# Substitutions in a nanobody designed against ribosomal silencing factor RsfS

The target was ribosomal silencing factor RsfS from Deferribacterales: MAEDTLLKDIVQFLDDKKAEHIEIYKIAEKSSLADYLVIATANSNTHANSLADFILHELKGKKIEPQGLDGYRVSKWICIDFGYILLNIMCEDERNYYNLESIWGGCTKIDASQFIEAPQKQN

The starting nanobody, numbered sequentially along its chain, was: EVQLQESGGGLVQAGGSLRLSCAASGSIAGYFTVGWYRQAPGKQREVVAVIVGSIWIIYVDSVKGRFTISRDNAKNTVYLQMNSLKPEDTAVYYCNVRNHTDDPTDEWGKGTLVTVSS

The two are predicted to dock like this:
């Protein structure tokens, strides 16, 4: 399956459910954990878990299950391992605690807006 | 409530190695993040290496390939192996554990000084 399809779905689901500051790093050259790191901000523990619930539910309908899941329902930082994509849903305080430039500043940053479609016309 | 105590700091020549230990007074298995931070004089405290849950280990870019974090839950101890040390690694190194819940528990050690001479 093309990696663009799963990455697009995850980013679209995050945007549909109002996650903020969605960032994508191409980390394959600096890490064996994944090809892409996706980071998104939630406004609360409840919002973070709602995002995770939605994404897990939608992808399960496409026969895609996570390989790992940490922090779900208990943390303001949820980490979901989809194999070549590592998704992090973080409340603002958790996200601000880390200096992303000192961690990922050498990796290619992908503009998330390229994966977000304009609303479709309905008849 | 867990108390953390770092050890293993000191003076070392550039290119050398040190192993830091962080001994906890109780179990650290329940904390979502366990890690090492450092603060150089006049600078903000920064992440060095953090174990996140069971999936992810974060390293600041400047230490990747040189530093290795590990933990021994049976001994309630976190380690930082620091190889190929550089003068810019000079800092006070702190151990931290945090659960990241709505009512977070955030415990810090007192720090251990690492000085790397050129």
């Amino acid at each position: 399956m093309a990696e663009d399809t799963l990455l697009k779905d995850i980013v679209q689901f995050l945007d549909d459910k109002k996650a903020e500051h969605i960032e994508i790093y191409k980390i394959a050259e600096k890490s064996s954990l994944a090809d892409y790191l996706v980071i998104a901000t939630a406004n609360s523990n409840t919002h973070a878990n709602s995002l995770a619930d939605f994404i897990l539910h939608e992808l399960k309908g496409k026969k895609i299950e996570p390989q790992g899941l940490d922090g779900y329902r208990v943390s303001k930082w949820i980490c979901i391992d989809f194999g070549y994509i590592l998704l992090n849903i973080m409340c603002e305080d958790e996200r601000n605690y880390y200096n992303l430039e000192s961690i990922w500043g050498g990796c290619t940053k992908i503009d998330a807006s390229q994966f977000i479609e304009a609303p479709q016309k309905q008849n | 409530e867990v108390q953390l105590q770092e050890s293993g700091g000191g003076l070392v020549q550039a290119g050398g190695s040190l192993r830091l230990s962080c001994a906890a007074s109780g179990s650290i298995a329940g904390y979502f993040t366990v890690g090492w931070y450092r603060q150089a004089p006049g600078k903000q405290r920064e992440v060095v290496a953090v174990i996140v849950g069971s999936i992810w280990i974060i390293y600041v870019d400047s230490v990747k390939g040189r530093f290795t974090i590990s933990r021994d839950n049976a001994k309630n101890t976190v380690y930082l192996q620091m190889n190929s040390l550089k003068p810019e690694d000079t800092a006070v190194y702190y151990c931290n554990v945090r659960n990241h819940t709505d009512d977070p528990t955030d415990e810090w050690g007192k720090g251990t000084l690492v000085t790397v001479s050129s």

All structures and binding outcomes described here came from computational prediction, not from measurement.

Mutant 1. H100N replaced a CDR3 histidine that packed against target W77 and E94 and hydrogen-bonded to S75, K76 and E94. The substitution was predicted to be neutral, and the starting design remained the parent, meaning the best design so far. Asparagine kept those hydrogen bonds and added one to target Y98 but lost the packing on W77, changes that may have offset each other.

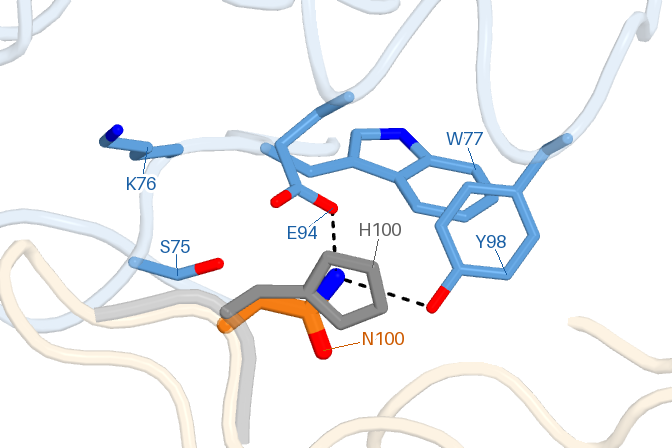
H100N beside target S75, K76, W77, E94 and Y98, with the old side chain gray, the new one orange and target residues blue. Dashes in these pictures mark polar contacts in a single prediction; the text goes by what most predictions agree on, which may be fewer bonds.

Mutant 2. G53H and I55M altered CDR2, where G53 only grazed target D70, while I55 lay against G68, L69, D70, C79 and D81 and made a backbone hydrogen bond to D70. The pair was predicted to be deleterious. H53 packed against and hydrogen-bonded to target D70, but M55 lost the L69 contact and the backbone bond. Either substitution could have shifted the loop.

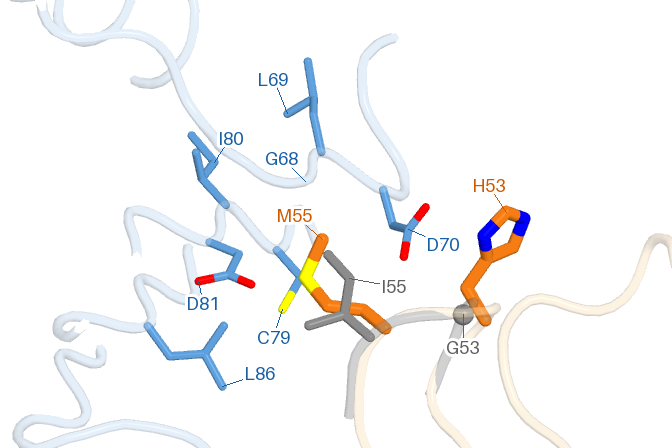
G53H and I55M near target G68, L69, D70, C79 and D81.

Mutant 3. V52T and S54G changed a CDR2 valine resting on target W77 and a serine that hydrogen-bonded to D70 through backbone and side chain. The predicted effect was strongly deleterious. The mutant could not be placed reliably on the target. A polar group against the tryptophan, loss of the serine hydroxyl or a more flexible loop might each have contributed.

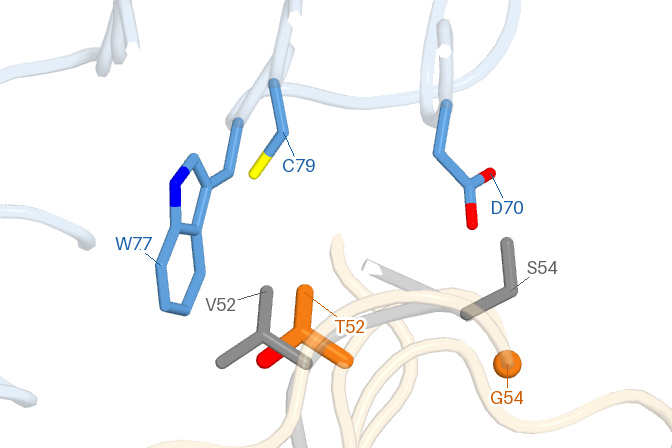
V52T and S54G with target D70, W77 and C79.

Mutant 4. W56Y exchanged a CDR2 tryptophan that contacted target L33, L37, W77, L86, N88 and W104. It was predicted to be neutral. Tyrosine packed against target L33, C79 and L86 and hydrogen-bonded to N88. The polar bond may have compensated for the smaller ring, suggesting that this largely hydrophobic site did not require tryptophan.

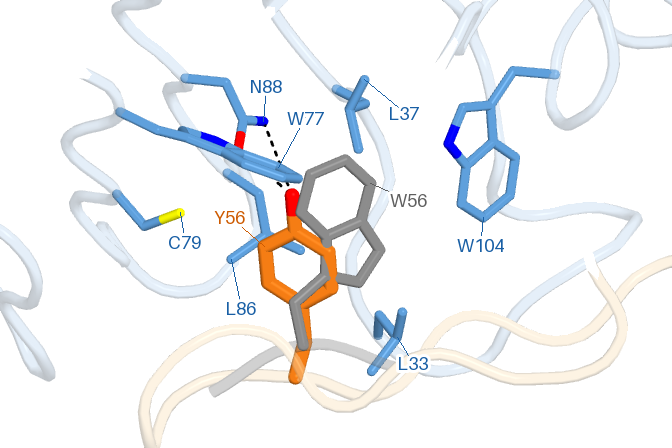
W56Y among target L33, L37, W77, C79, L86, N88 and W104.

Mutant 5. V50M and Y59L replaced two CDR2 residues, a valine against target Y98 and a tyrosine in marginal contact with I103. Together they were predicted to be neutral. M50 still met target Y98, L59 made no stable contact, and binder H100 lost its backbone bond to target S75. Position 50 apparently had room for a longer nonpolar side chain.

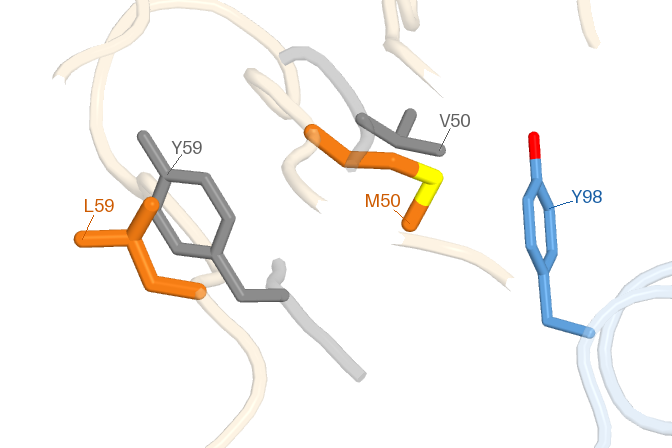
V50M and Y59L, with target Y98.

Mutant 6. V50L and I55Y changed the valine on target Y98 and the isoleucine spanning G68, L69, D70, C79 and D81. A neutral effect was predicted, so the parent was kept. L50 preserved the packing on target Y98, whereas Y55 touched only G68 and D70 and lacked the backbone hydrogen bond. The contacts did not explain why these losses were tolerated.

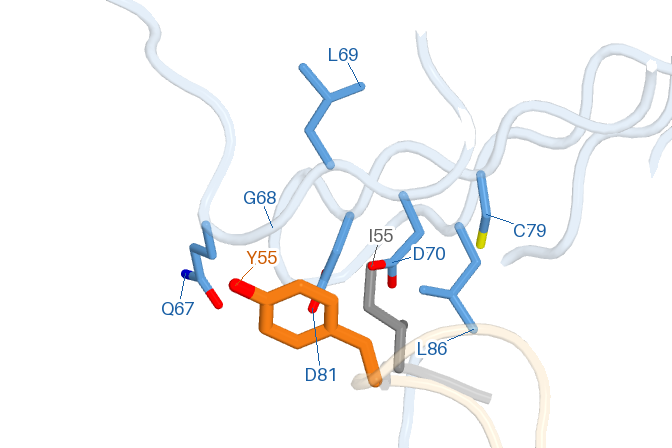
I55Y near target G68, L69, D70, C79 and D81.

Mutant 7. G53N added a small polar side chain where the CDR2 glycine had lightly touched target D70. This substitution was predicted to be deleterious. No dependable binding geometry emerged, so new contacts could not be assigned. Glycine permits backbone angles that most residues disfavor, and the loop may have relied on that freedom.

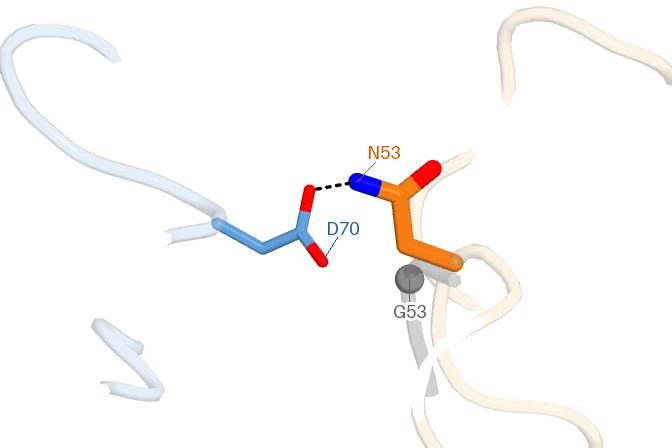
G53N next to target D70.

Mutant 8. G53Y placed an aromatic ring at the same position on the edge of target D70. The prediction was deleterious, and again the complex was too uncertain to interpret. Since both an amide and a ring fared poorly, the likely problem was having a side chain here at all, through crowding or backbone strain.

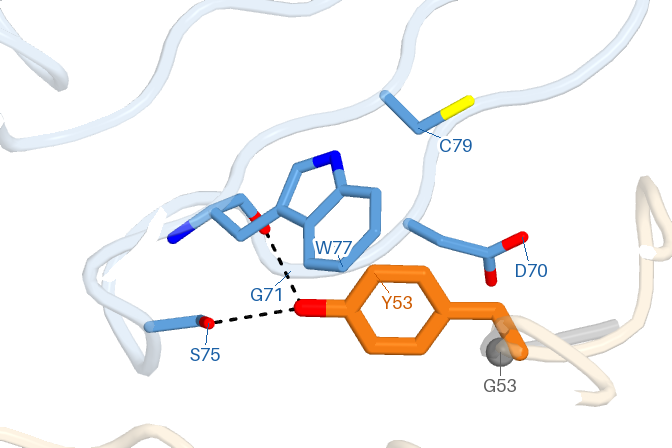
G53Y with target D70, G71, S75, W77 and C79.

Mutant 9. F32Y added a hydroxyl to the CDR1 phenylalanine that packed against target D70, G71 and W77. It was predicted to be beneficial, and this mutant became the parent. Tyrosine retained the packing and hydrogen-bonded to the backbone of target D70 and W77. The hydroxyl probably satisfied polar main-chain groups that phenylalanine could not, without sacrificing the fit of the ring.

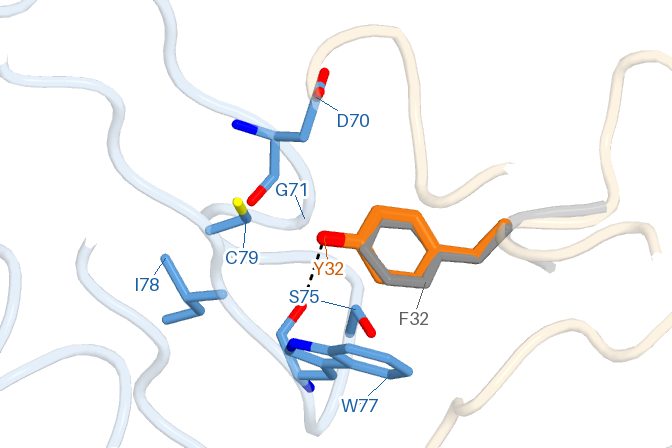
F32Y beside target D70, G71, S75 and W77.

Mutant 10. S54T and W56Q changed the CDR2 serine bonded to target D70 and the tryptophan that, in this parent, contacted L33, L37, W77, C79, L86, N88, L100 and W104. The combination was predicted to be beneficial and was carried forward. T54 kept the bonds to target D70, and Q56 packed against C79 and L86 and hydrogen-bonded to N88. Binder Y37 gained a hydrogen bond to target Y98, while binder K64 lost its bond to target K30 and binder H100 left target W77. Threonine may have stiffened the loop, or glutamine may have suited the polar N88, but neither was tested alone.

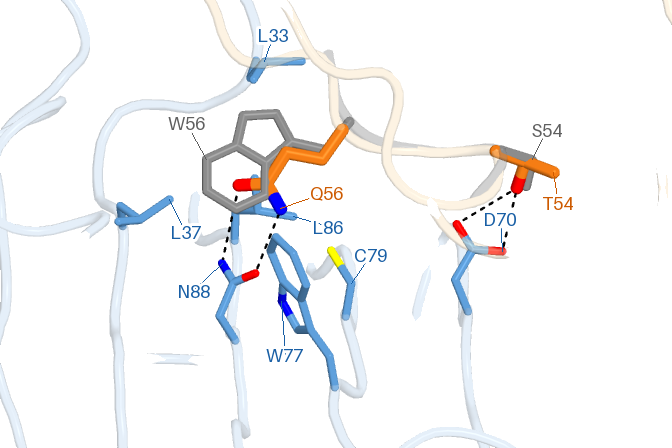
S54T and W56Q with target L33, L37, D70, W77, C79, L86 and N88.

Mutant 11. T33L replaced a CDR1 threonine that packed against target W77 and hydrogen-bonded to Y98. A strongly deleterious effect was predicted. Leucine touched both aromatic residues but could not form the hydrogen bond. Bonds from binder Y32, Y37 and H100 to target D70, Y98 and K76, respectively, also disappeared, suggesting that the larger nonpolar side chain disturbed the surrounding polar network.

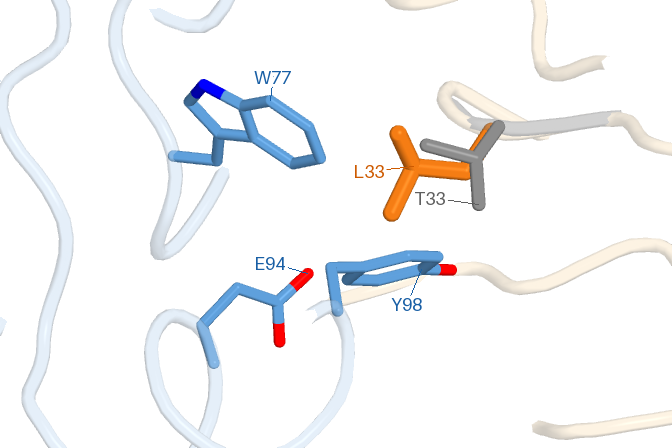
T33L near target W77, E94 and Y98.

Mutant 12. Y32R exchanged the tyrosine that lay against target D70, G71, S75 and W77 and bonded to the D70 and W77 backbone. It was predicted to be strongly deleterious. Arginine reproduced those hydrogen bonds but lost the packing on target S75 and W77, and binder I55 withdrew from target L69 and D81. Hydrogen bonding alone therefore seemed insufficient without the ring.

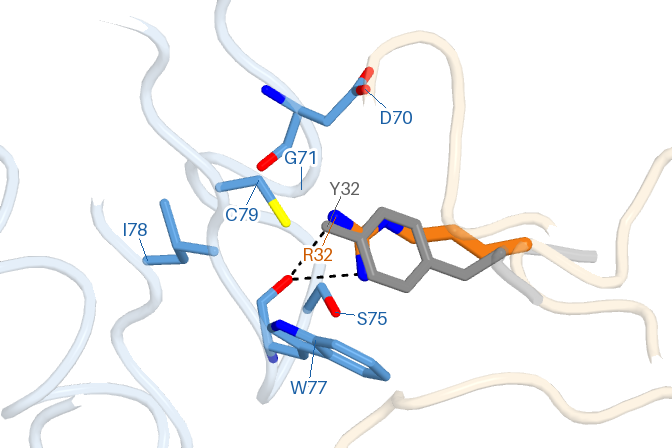
Y32R beside target D70, G71, S75 and W77.

Mutant 13. Y32M and G53Y changed that same tyrosine, set against target D70, G71, S75 and W77, and the glycine bordering D70. For this pair the prediction was strongly deleterious. M32 touched only target V74 and S75. Y53 took over much of the vacated site, packing against target D70, G71, W77 and C79 and bonding to S75 and the W77 backbone, while binder Q56 lost target C79. A ring supplied from CDR2 apparently could not make up for losing both Y32 and G53.

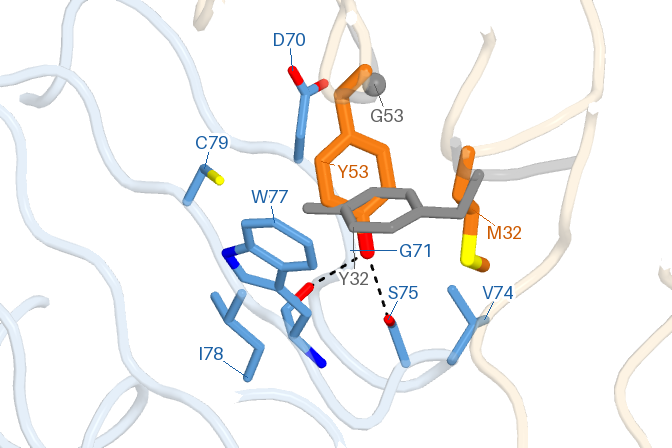
Y32M and G53Y with target D70, G71, V74, S75, W77 and C79.

Mutant 14. H100N was introduced into the current parent, where the histidine hydrogen-bonded to target S75, K76, E94 and Y98 and packed against the latter two. Here it was predicted to be beneficial, giving a new parent. Asparagine kept these hydrogen bonds with less packing, although binder Y32 lost its bond to target D70 and binder Y37 its bond to target Y98. The contacts did not readily explain the gain. Unlike in mutant 1, however, the histidine had no W77 contact to give up, which may have favored the compact amide.

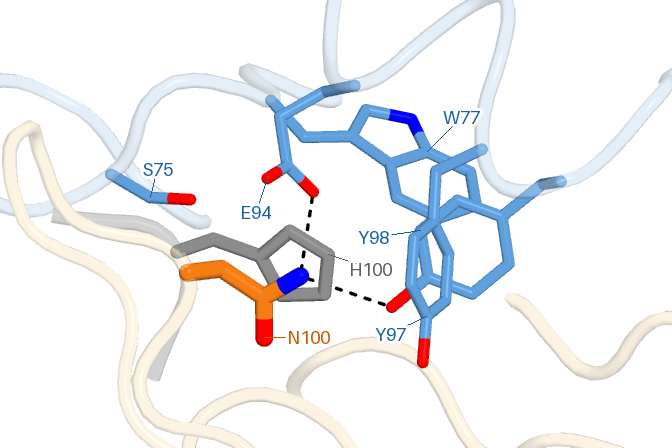
H100N with target S75, W77, E94, Y97 and Y98.

Mutant 15. I57T replaced a CDR2 isoleucine that only brushed target L33. The substitution was predicted to be neutral and was not retained. Threonine made the same marginal contact, so the polarity of this peripheral position probably mattered little.

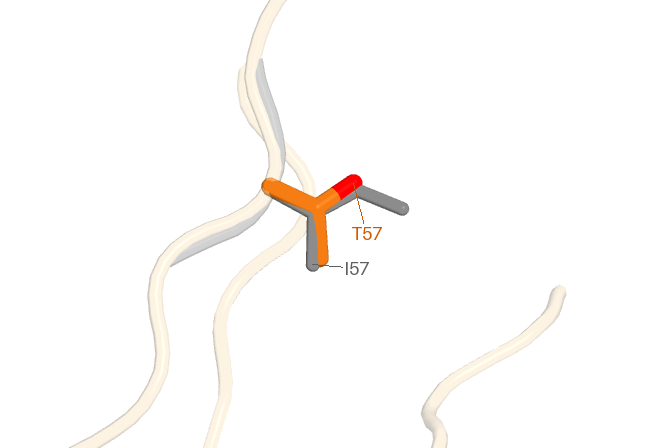
I57T, with no target residue close enough to be drawn.

Mutant 16. T33V and I55K changed the threonine that met target W77 and Y98 and the isoleucine covering G68, L69, D70, C79 and D81. They were predicted to be strongly deleterious. V33 packed against both aromatic residues, but neither it nor binder N100 hydrogen-bonded to target Y98 any longer. K55 traded its packing and backbone bond for a salt bridge with target D81, and binder V60 and D61 lost contact with target S102. The missing hydroxyl, the lost packing or both may have been responsible.

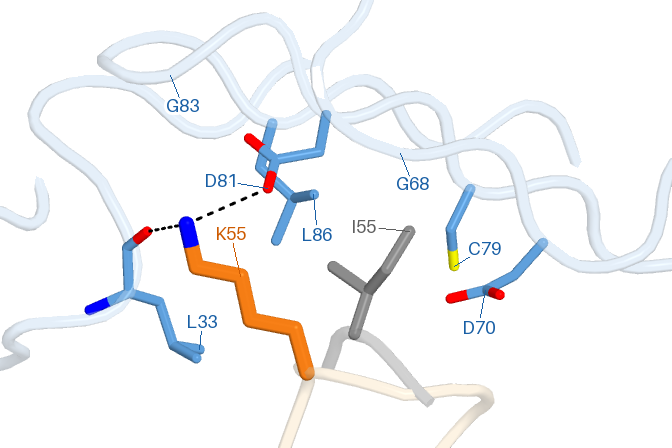
I55K near target G68, D70, C79, D81 and L86.

The best design was mutant 14, which carried F32Y, S54T, W56Q and H100N. Its interface was modelled with confidence, and the substitutions together were predicted to be strongly beneficial relative to the start. Its sequence was: EVQLQESGGGLVQAGGSLRLSCAASGSIAGYYTVGWYRQAPGKQREVVAVIVGTIQIIYVDSVKGRFTISRDNAKNTVYLQMNSLKPEDTAVYYCNVRNNTDDPTDEWGKGTLVTVSS

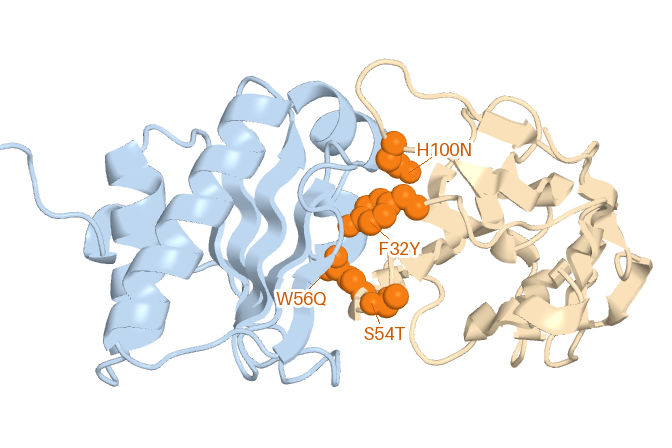
The final complex, with the target pale blue, the binder pale orange and side chains that differ from the start as orange spheres.

The predictions favored a binder that surrounded target W77 and formed hydrogen bonds around it. In CDR1, position 32 did best with tyrosine, combining ring packing with a bond to the target backbone, and position 33 with threonine, small and able to bond to target Y98. In CDR2, the preferred arrangement had V52 on target W77, glycine at 53, a hydroxyl at 54 for target D70, and I55 across the strands bearing target G68 and C79. Position 56 accepted tryptophan or a smaller side chain bonding to target N88, and position 50 accepted several nonpolar residues against target Y98.

In CDR3, asparagine at 100 was favored in the later parent, linking target S75, K76, E94 and Y98. Salt bridges from binder R98 to target E94 and from framework D61 to target K30 flanked the site but were not varied.

The predictions argued against side chains at binder position 53, loss of the ring at 32 and leucine at 33. T33V with I55K and V52T with S54G were also disfavored, though only as pairs.